Tuning a helical minibinder against ribosomal protein uS15

The starting design is a 91-residue minibinder that lays its second and third helices across a mostly helical face of its target, the bacterial small ribosomal subunit protein uS15. All structures and binding effects here are computed estimates, and confirming them would take experiments.

Target sequence: MTKKAEELKMHEKDTGSSEVQIALLTGKIETLSAHIKQFKKDKHSSVGLLRAVNRRKKLLEYLKKNKFDSYKNVLTQLNLRK

Starting binder: QKKLKKMIKILKKIIKEYDEKEKSEEKKEIVKDLKDILDKLEEIEENLDEVAKYAEEGDDELGELLSKDLKMVSNFEIDQAKDLIKELKSQ

Computed backbone of the complex, before any changes:
């Protein structure tokens, strides 16, 4: 746990986890959506929001195809945050 | 969806009209911004067509989540487009 090589392995596994990336993107989407409602002239934030939405879409599609149990769990959690 | 398709048609018409007309530097900048919005809205339309398939396959939860996301972004861009069109047509 203290070695850099072990940290890179844990980080790679964690960052390679589609579930973790979906959670991070969900927070980003919520932050960006609130921001563009307040600062309607910020065109750069709308590009970032579209990118985050598309990335989360692709990760959800990946889970549905490859890790269906995880997909159902993640989708339920996202619907609870409605 | 109807709102999105309607705005795409309006943008294509306005952009073509103002590219062919006398252009001030200010109006050229507005037309450039409208072109950027059109690109985003066309991308969103494409993705919404893909997402609609999930509801047809019985995955209503995924379809609703993804379409809500895309509609949120499209509504922001449509509102921006409306403001820019108004500015473009003013003196």
């Amino acid at each position: 746990m203290t070695k850099k090589a072990e940290e890179l392995k844990m980080h790679e596994k964690d960052t390679g986890s589609s579930e973790v990336q979906i959670a991070l993107l969900t927070g980003k989407i919520e932050t960006l959506s609130a921001h563009i409602k307040q600062f309607k002239k910020d065109k750069h934030s709308s590009v970032g929001l579209l990118r985050a939405v598309n990335r989360r879409k692709k990760l959800l599609e990946y889970l549905k195809k490859n890790k269906f149990d995880s997909y159902k769990n993640v989708l339920t959690q996202l619907n609870l945050r409605k | 969806q109807k709102k999105l398709k309607k705005m795409i048609k309006i943008l294509k018409k306005i952009i073509k009209e103002y590219d062919e007309k006398e252009k001030s530097e200010e109006k050229k900048e507005i037309v450039k911004d409208l072109k950027d919005i059109l690109d985003k809205l066309e991308e969103i339309e494409e993705n919404l067509d893909e997402v609609a398939k999930y509801a047809e396959e019985g995955d209503d939860e995924l379809g609703e989540l993804l379409s809500k996301d895309l509609k949120m972004v499209s509504n922001f861009e449509i509102d921006q487009a409306k403001d820019l069109i108004k500015e473009l047509k003013s003196q």

The binder's helix 2 makes largely polar contacts, reaching target Asn54, Lys57, Glu61 and Lys64. Helix 3 supplies most of the hydrophobic packing, from target Leu60 and Leu75 at one end to Ile36 at the other. Each mutant is built on, and compared with, the working design, meaning the best so far. Mutations always refer to the binder.

Does E61D+L62Y+Q80Y help or hurt? Binder Glu61 rests on target Leu75, binder Leu62 sits among target Leu60, Tyr71 and Leu75, and binder Gln80 hydrogen-bonds to the target's Lys40 backbone. It hurts predicted binding. The new Tyr62 keeps leucine's partners and bonds to target Glu61, and Tyr80 meets target Lys41, but Asp61 makes little contact and helix 2 loses some packing. The larger ring at 62 may crowd its neighbours.

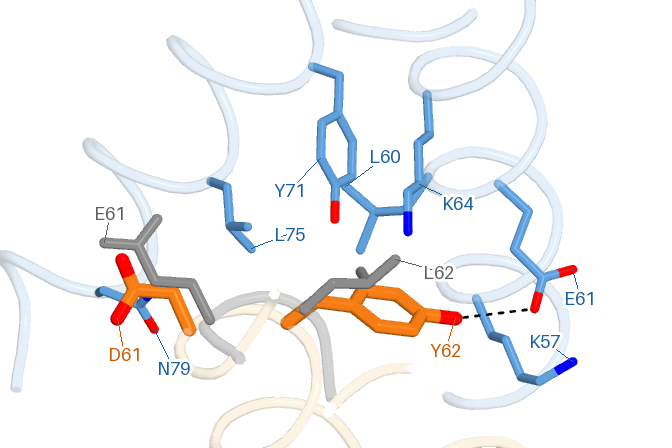
L62Y and E61D, with old side chains gray, new ones orange, and target residues including Leu60, Glu61, Tyr71 and Leu75 blue. Dashes in these pictures mark polar contacts in a single prediction; the description keeps to bonds found in a majority of the models.

How would E43A+E50R change the interaction? Binder Glu43 hydrogen-bonds to target Asn54, and binder Glu50 forms a salt bridge with target Lys57. It is predicted to weaken it. Alanine has no lasting contact, and arginine puts a positive charge beside that lysine, probably turning attraction into repulsion.

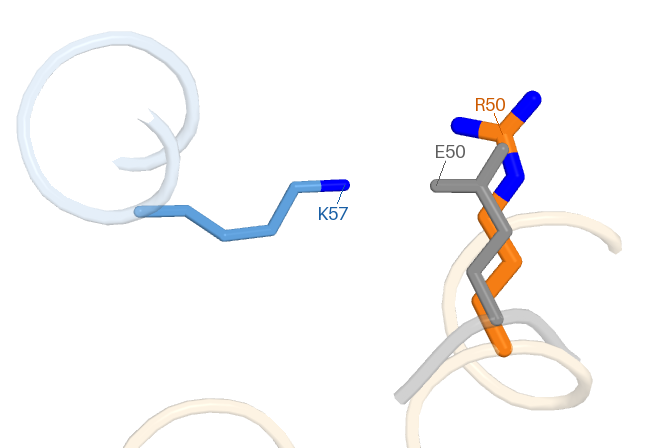
E50R beside target Lys57.

True or false: E61W+L65I+D69I would cost some binding? Binder Glu61 and Leu65 lie against target Leu75 and Leu78 respectively, while binder Asp69 touches target Val53 and pairs with Arg56. True, and the predicted loss is large. The mutant cannot be placed reliably on the target, so contacts offer no explanation, though removing the arginine's acidic partner is a plausible contributor.

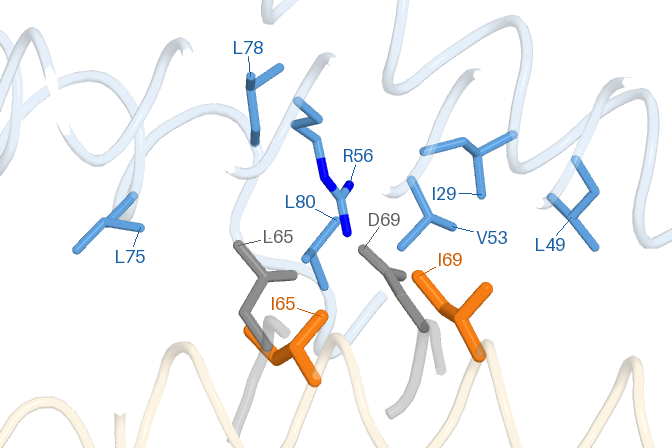
D69I and L65I with target Val53, Arg56, Leu75 and Leu78.

If we introduce E43Q+E57R+E64K, should the binder improve? These glutamates bond to target Asn54, Lys64 and Lys82, in that order, the latter two through salt bridges. No, expect a decline. Glutamine only grazes target Leu50 and Asn54, and neither new basic residue finds a steady partner. Positive charges probably suit these lysine-facing sites poorly.

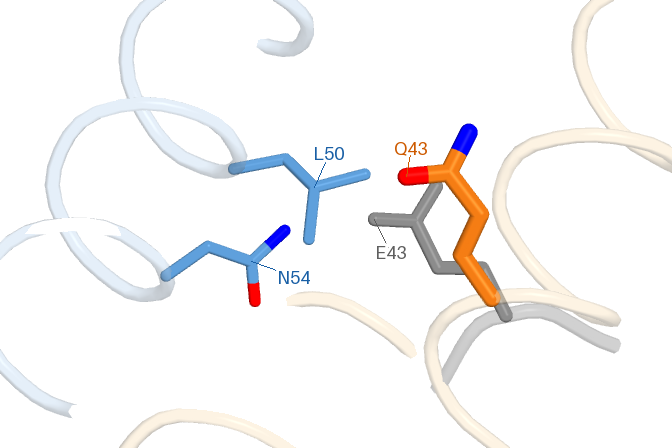
E43Q near target Leu50 and Asn54.

Does L62N+L66R+V73S improve binding, or is it a liability? Binder Leu62 occupies the target's Leu60, Tyr71 and Leu75 patch, Leu66 leans on target Lys57, and Val73 covers target Leu49 and Leu50. It is a severe predicted liability. No dependable binding arrangement emerges, perhaps because polar replacements strip helix 3 of much of its water-excluding surface.

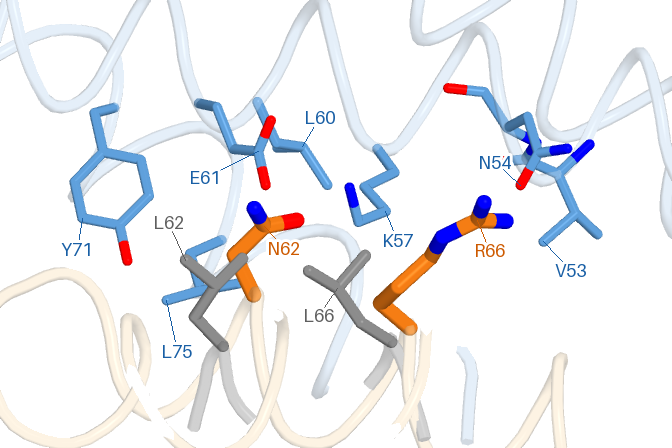
L62N and L66R laid onto the earlier design's pose, near target Lys57, Leu60, Tyr71 and Leu75.

Is Y54K+L62Q+F76D worth making? Binder Tyr54 packs against and hydrogen-bonds to target Glu61, Leu62 fills its hydrophobic patch, and Phe76 contacts target Ile36, Lys40 and Ser46. Probably not, as binding is predicted to fall sharply. The new lysine scarcely reaches target Glu61, glutamine retains only target Leu60, and aspartate only target Ile36. Lost nonpolar packing is the likely cost, though no single mutation can be blamed.

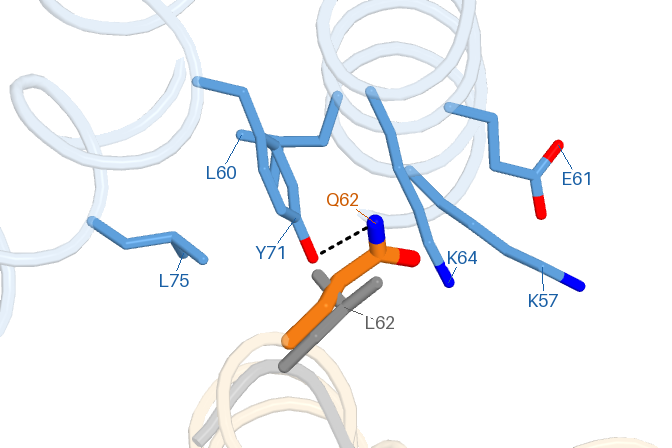
L62Q with target Leu60, Tyr71 and Leu75.

Does L65Y+F76L hurt or help? Binder Leu65 touches target Leu78, and binder Phe76 lies against target Ile36, Lys40 and Ser46. Neither, by prediction, so the starting design stays. Tyrosine bonds to target Arg56 and spreads over Leu60, Leu75, Leu78 and Lys82, while the new leucine sits by target Ser33, Ile36 and Lys37. Wider contact does not guarantee a gain, and the two mutations may offset each other.

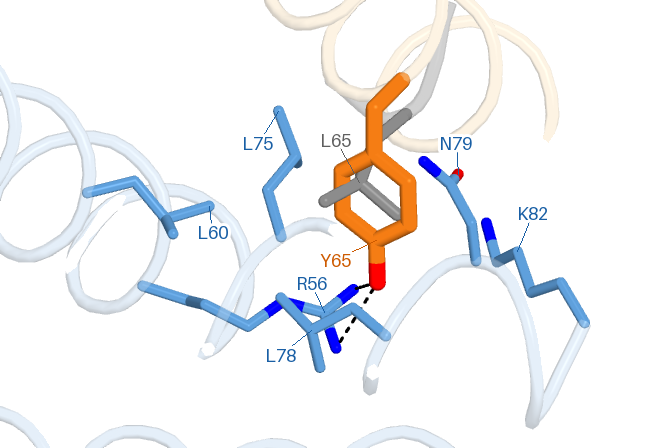
L65Y among target Arg56, Leu60, Leu75, Leu78 and Lys82.

What would E43R+E57D+L66A do to the interaction? The outgoing residues respectively hydrogen-bond to target Asn54, pair with target Lys64 and lean on target Lys57. It likely wouldn't change predicted binding, and the mutant is not kept. Arginine and aspartate hold no steady contacts, while alanine still touches target Lys57. Those polar bonds, and the bulk at 66, appear dispensable.

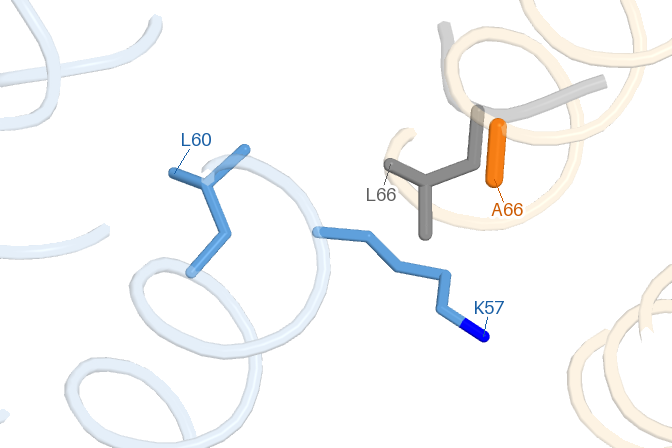
L66A beside target Lys57 and Leu60.

True or false: L65F+K71N+S90A would weaken binding? Binder Leu65 meets target Leu78, whereas binder Lys71 and Ser90 have no regular partners on the target. False; it gains predicted binding, and all three mutations enter the working design. Phenylalanine spans target Arg56, Leu60, Leu75 and Leu78, while the other two positions remain out of contact. A ring filling this leucine-lined site is the likeliest cause, although it is not tested alone.

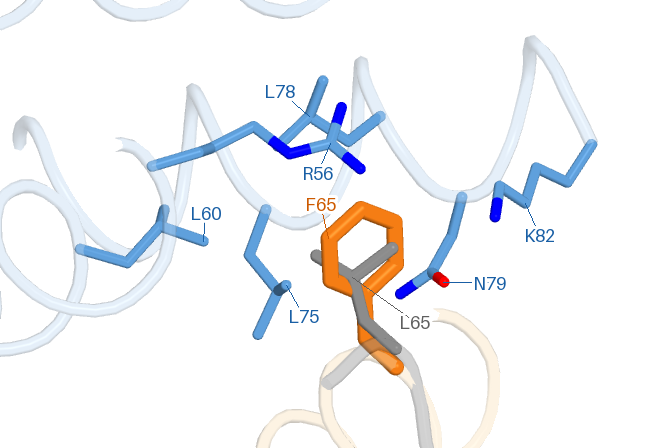
L65F among target Arg56, Leu60, Leu75 and Leu78.

Should we expect an improvement from I44M+L70V? Binder Ile44 sits on target Leu50, and binder Leu70 now just brushes target Val53 and Asn54. No, a decline is expected. Methionine keeps the Leu50 contact, but valine falls out of reach, and binder Val51 and Val73 lose some packing. Shortening residue 70 may leave a gap.

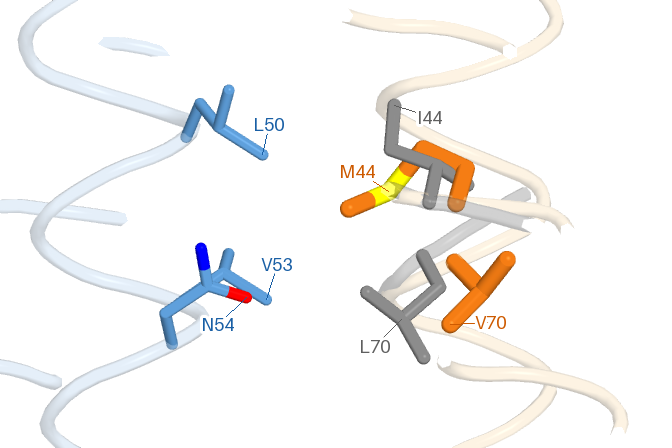
I44M and L70V with target Leu50, Val53 and Asn54.

Is F65L+M72L an asset or a liability? Binder Phe65 spans the target's leucine-lined site, and binder Met72 touches target Leu49. The prediction makes it a liability. Leu72 moves toward target Ser33 and Lys37, and the restored Leu65 reaches target Arg56 and Leu78 but misses Leu60 and Leu75. This supports the idea that the ring's reach matters.

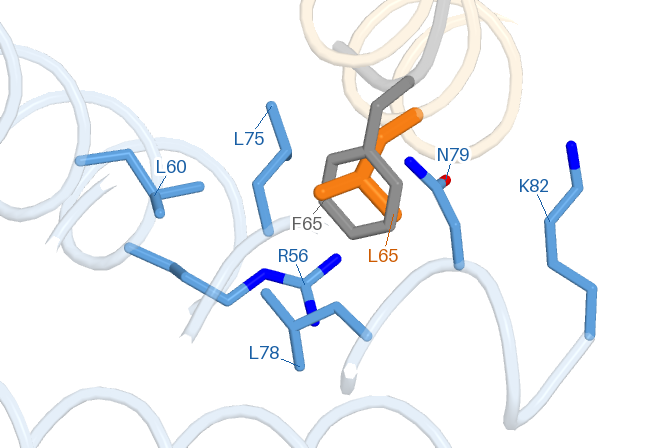
F65L with target Arg56, Leu60, Leu75 and Leu78.

What about L70F+F76L: is it worth it? Binder Leu70 skims target Val53 and Asn54, while binder Phe76 rests on target Ile36, Lys40 and Ser46. Probably, yes. A gain is predicted, and both mutations carry forward. Phe70 covers target Leu50, Val53, Asn54 and Lys57, and Leu76 settles against target Ser33, Ile36 and Lys37. Since F76L also appears in a neutral mutant, better filling at 70 is the more probable explanation.

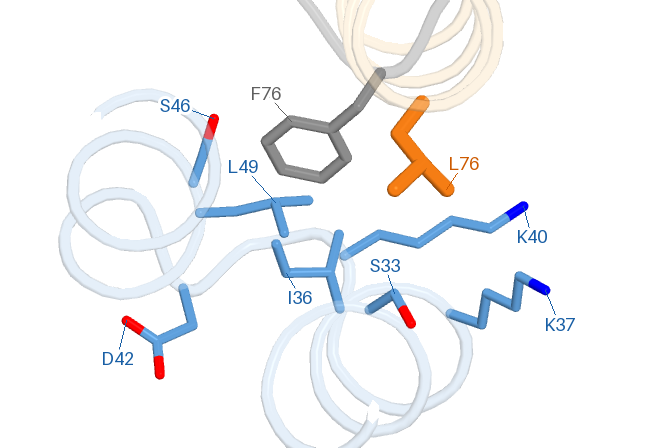
F76L near target Ser33, Ile36, Lys37 and Lys40.

Would E57Q+E61K+D69F help or hurt? Binder Glu57 pairs with target Lys64, binder Glu61 grazes target Leu75, and binder Asp69 touches target Val53 while bridging to Arg56 and Lys82. It hurts predicted binding badly. The binder shifts, with glutamine out of contact, lysine still marginal, and phenylalanine against target Ile29 and Arg56. Both mutants that make position 69 hydrophobic fare very poorly, suggesting that this basic spot needs a countercharge.

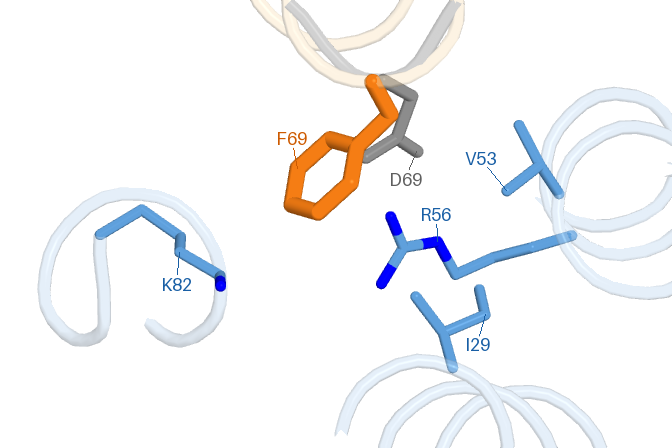
D69F with target Ile29, Val53, Arg56 and Lys82.

How would K21M+E43D+D60E affect the interaction? Of the outgoing residues, only Glu43 steadily engages the target, at Leu50 and Asn54. No real change is predicted, and the working design stands. Asp43 gives up the packing but preserves the hydrogen bond, and the other two stay uninvolved, consistent with a tolerant position 43.

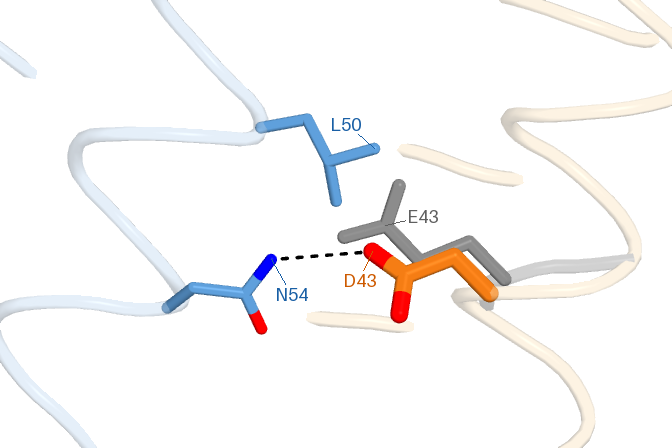
E43D beside target Leu50 and Asn54.

True or false: E50D+F65V would sacrifice binding? Binder Glu50 pairs with target Lys57 close to the target's like-charged Glu61, and binder Phe65 contacts target Arg56, Leu60, Leu75, Leu78 and Lys82. True, predicted binding drops. Aspartate keeps both charged neighbours, but valine reaches only target Leu75 and Leu78. An underfilled site at 65 again looks responsible.

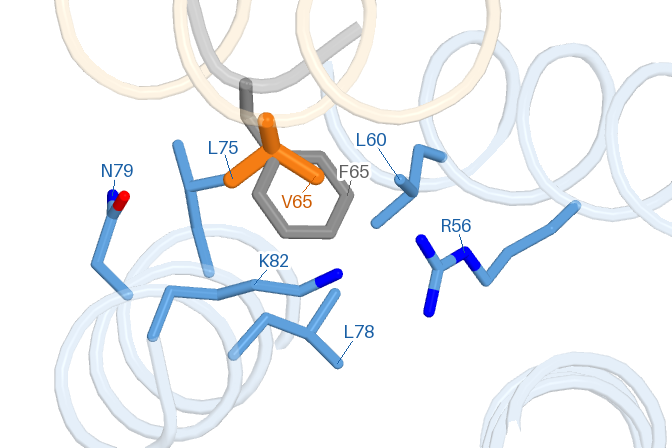
F65V among target Arg56, Leu60, Leu75 and Leu78.

If we make Y54S+F70V, should the binder improve? Binder Tyr54 holds target Glu61, and binder Phe70 covers the target helix around Val53. No, expect a steep decline. Neither small replacement keeps a steady contact, and binder Val51 and Glu57 lose theirs too. The rings probably span a distance that short side chains cannot, though their separate contributions are unknown.

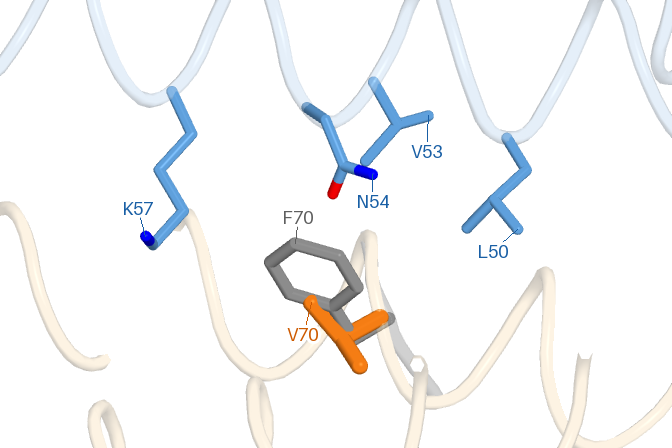
F70V with target Leu50, Val53, Asn54 and Lys57.

Does E50D+Q80Y improve binding or set it back? Binder Glu50 pairs with target Lys57, and binder Gln80 lies against target Lys40, bonding to its backbone. It improves predicted binding, and both mutations join the working design. Aspartate retains the salt bridge, tyrosine lies along target Lys40 and Lys41, and binder Asp83 gains a bridge to target Lys40. An aromatic ring can cover the hydrocarbon stems of lysines, which may explain the gain. Each mutation also appears in an earlier losing mutant, where its companions may have done the damage.

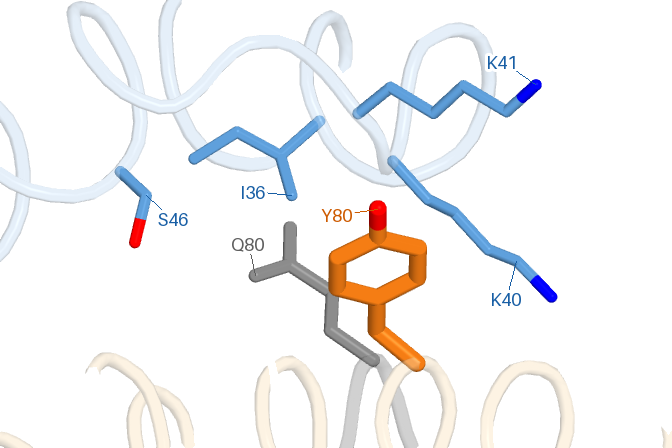
Q80Y near target Ile36, Lys40, Lys41 and Ser46.

Is K40E+L76Y worth a try? The binder's own Lys40 hydrogen-bonds to target Ser46, and its Leu76 nestles against target Ser33, Ile36 and Lys37. Probably not; binding is predicted to fall. Glutamate trades that bond for contact with target Leu50, and tyrosine keeps only target Ile36. Binder Tyr80 and Asp83 both lose target Lys40, so the new ring may disturb packing beside that target loop.

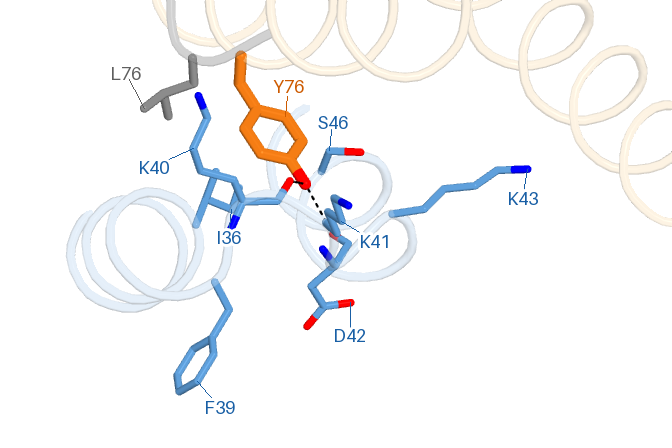
L76Y with target Ile36, Lys40, Lys41 and Ser46.

Does K40M+E46D hurt or help? Binder Lys40 bonds to target Ser46, while binder Glu46 has no steady target partner. Neither, according to the prediction, so it is not adopted. Methionine lies against target Ser46, Val47 and Leu50, perhaps making up for the lost hydrogen bond, and aspartate stays out of contact.

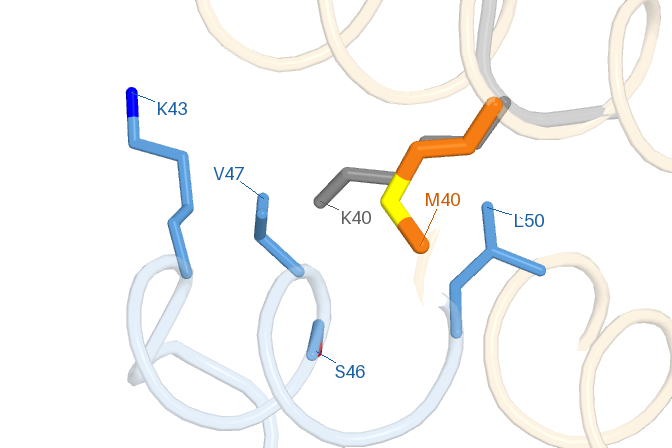
K40M near target Lys43, Ser46, Val47 and Leu50.

The best design overall carries E50D+L65F+L70F+K71N+F76L+Q80Y+S90A. It is predicted to bind far better than the start, with a confidently modelled interface.

Final binder: QKKLKKMIKILKKIIKEYDEKEKSEEKKEIVKDLKDILDKLEEIEENLDDVAKYAEEGDDELGEFLSKDFNMVSNLEIDYAKDLIKELKAQ

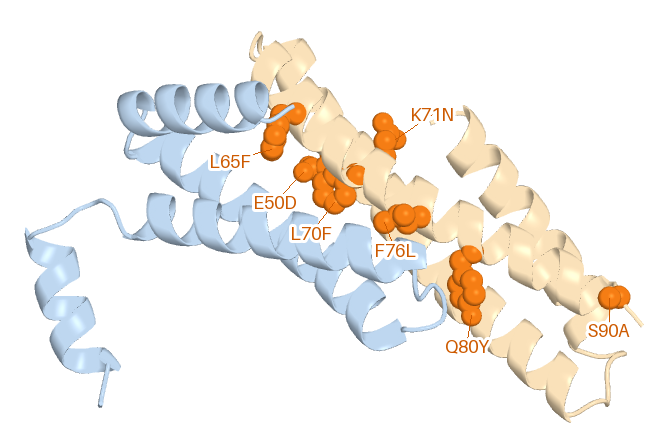
The whole final complex, with the target pale blue, the binder pale orange, and side chains that differ from the start as orange spheres.

For this target, the predictions favor a well-fitted hydrophobic stripe along binder helix 3: Leu62 against target Leu60, Tyr71 and Leu75, Phe65 in the adjoining leucine-lined site, and Phe70 over target Leu50 and Val53. Farther along, they favor Leu76 by target Ile36 and Tyr80 against target Lys40 and Lys41. On helix 2, Tyr54 supplies both packing and a hydrogen bond to target Glu61. Because the mutations come in groups, these individual roles remain inferences.

Around that stripe, the predictions favor acids facing the target's basic residues, especially binder Asp69 at target Arg56 and an acid at binder position 50 for target Lys57. Binder positions 43 and 66 look more forgiving. They argue against small side chains at binder positions 65 and 70, polar replacements for Leu62, a hydrophobic residue at 69 and positive charges facing target lysines. Bulk is favored only where it fits, since the mutants with tyrosine at 62 or 76 both lose predicted binding.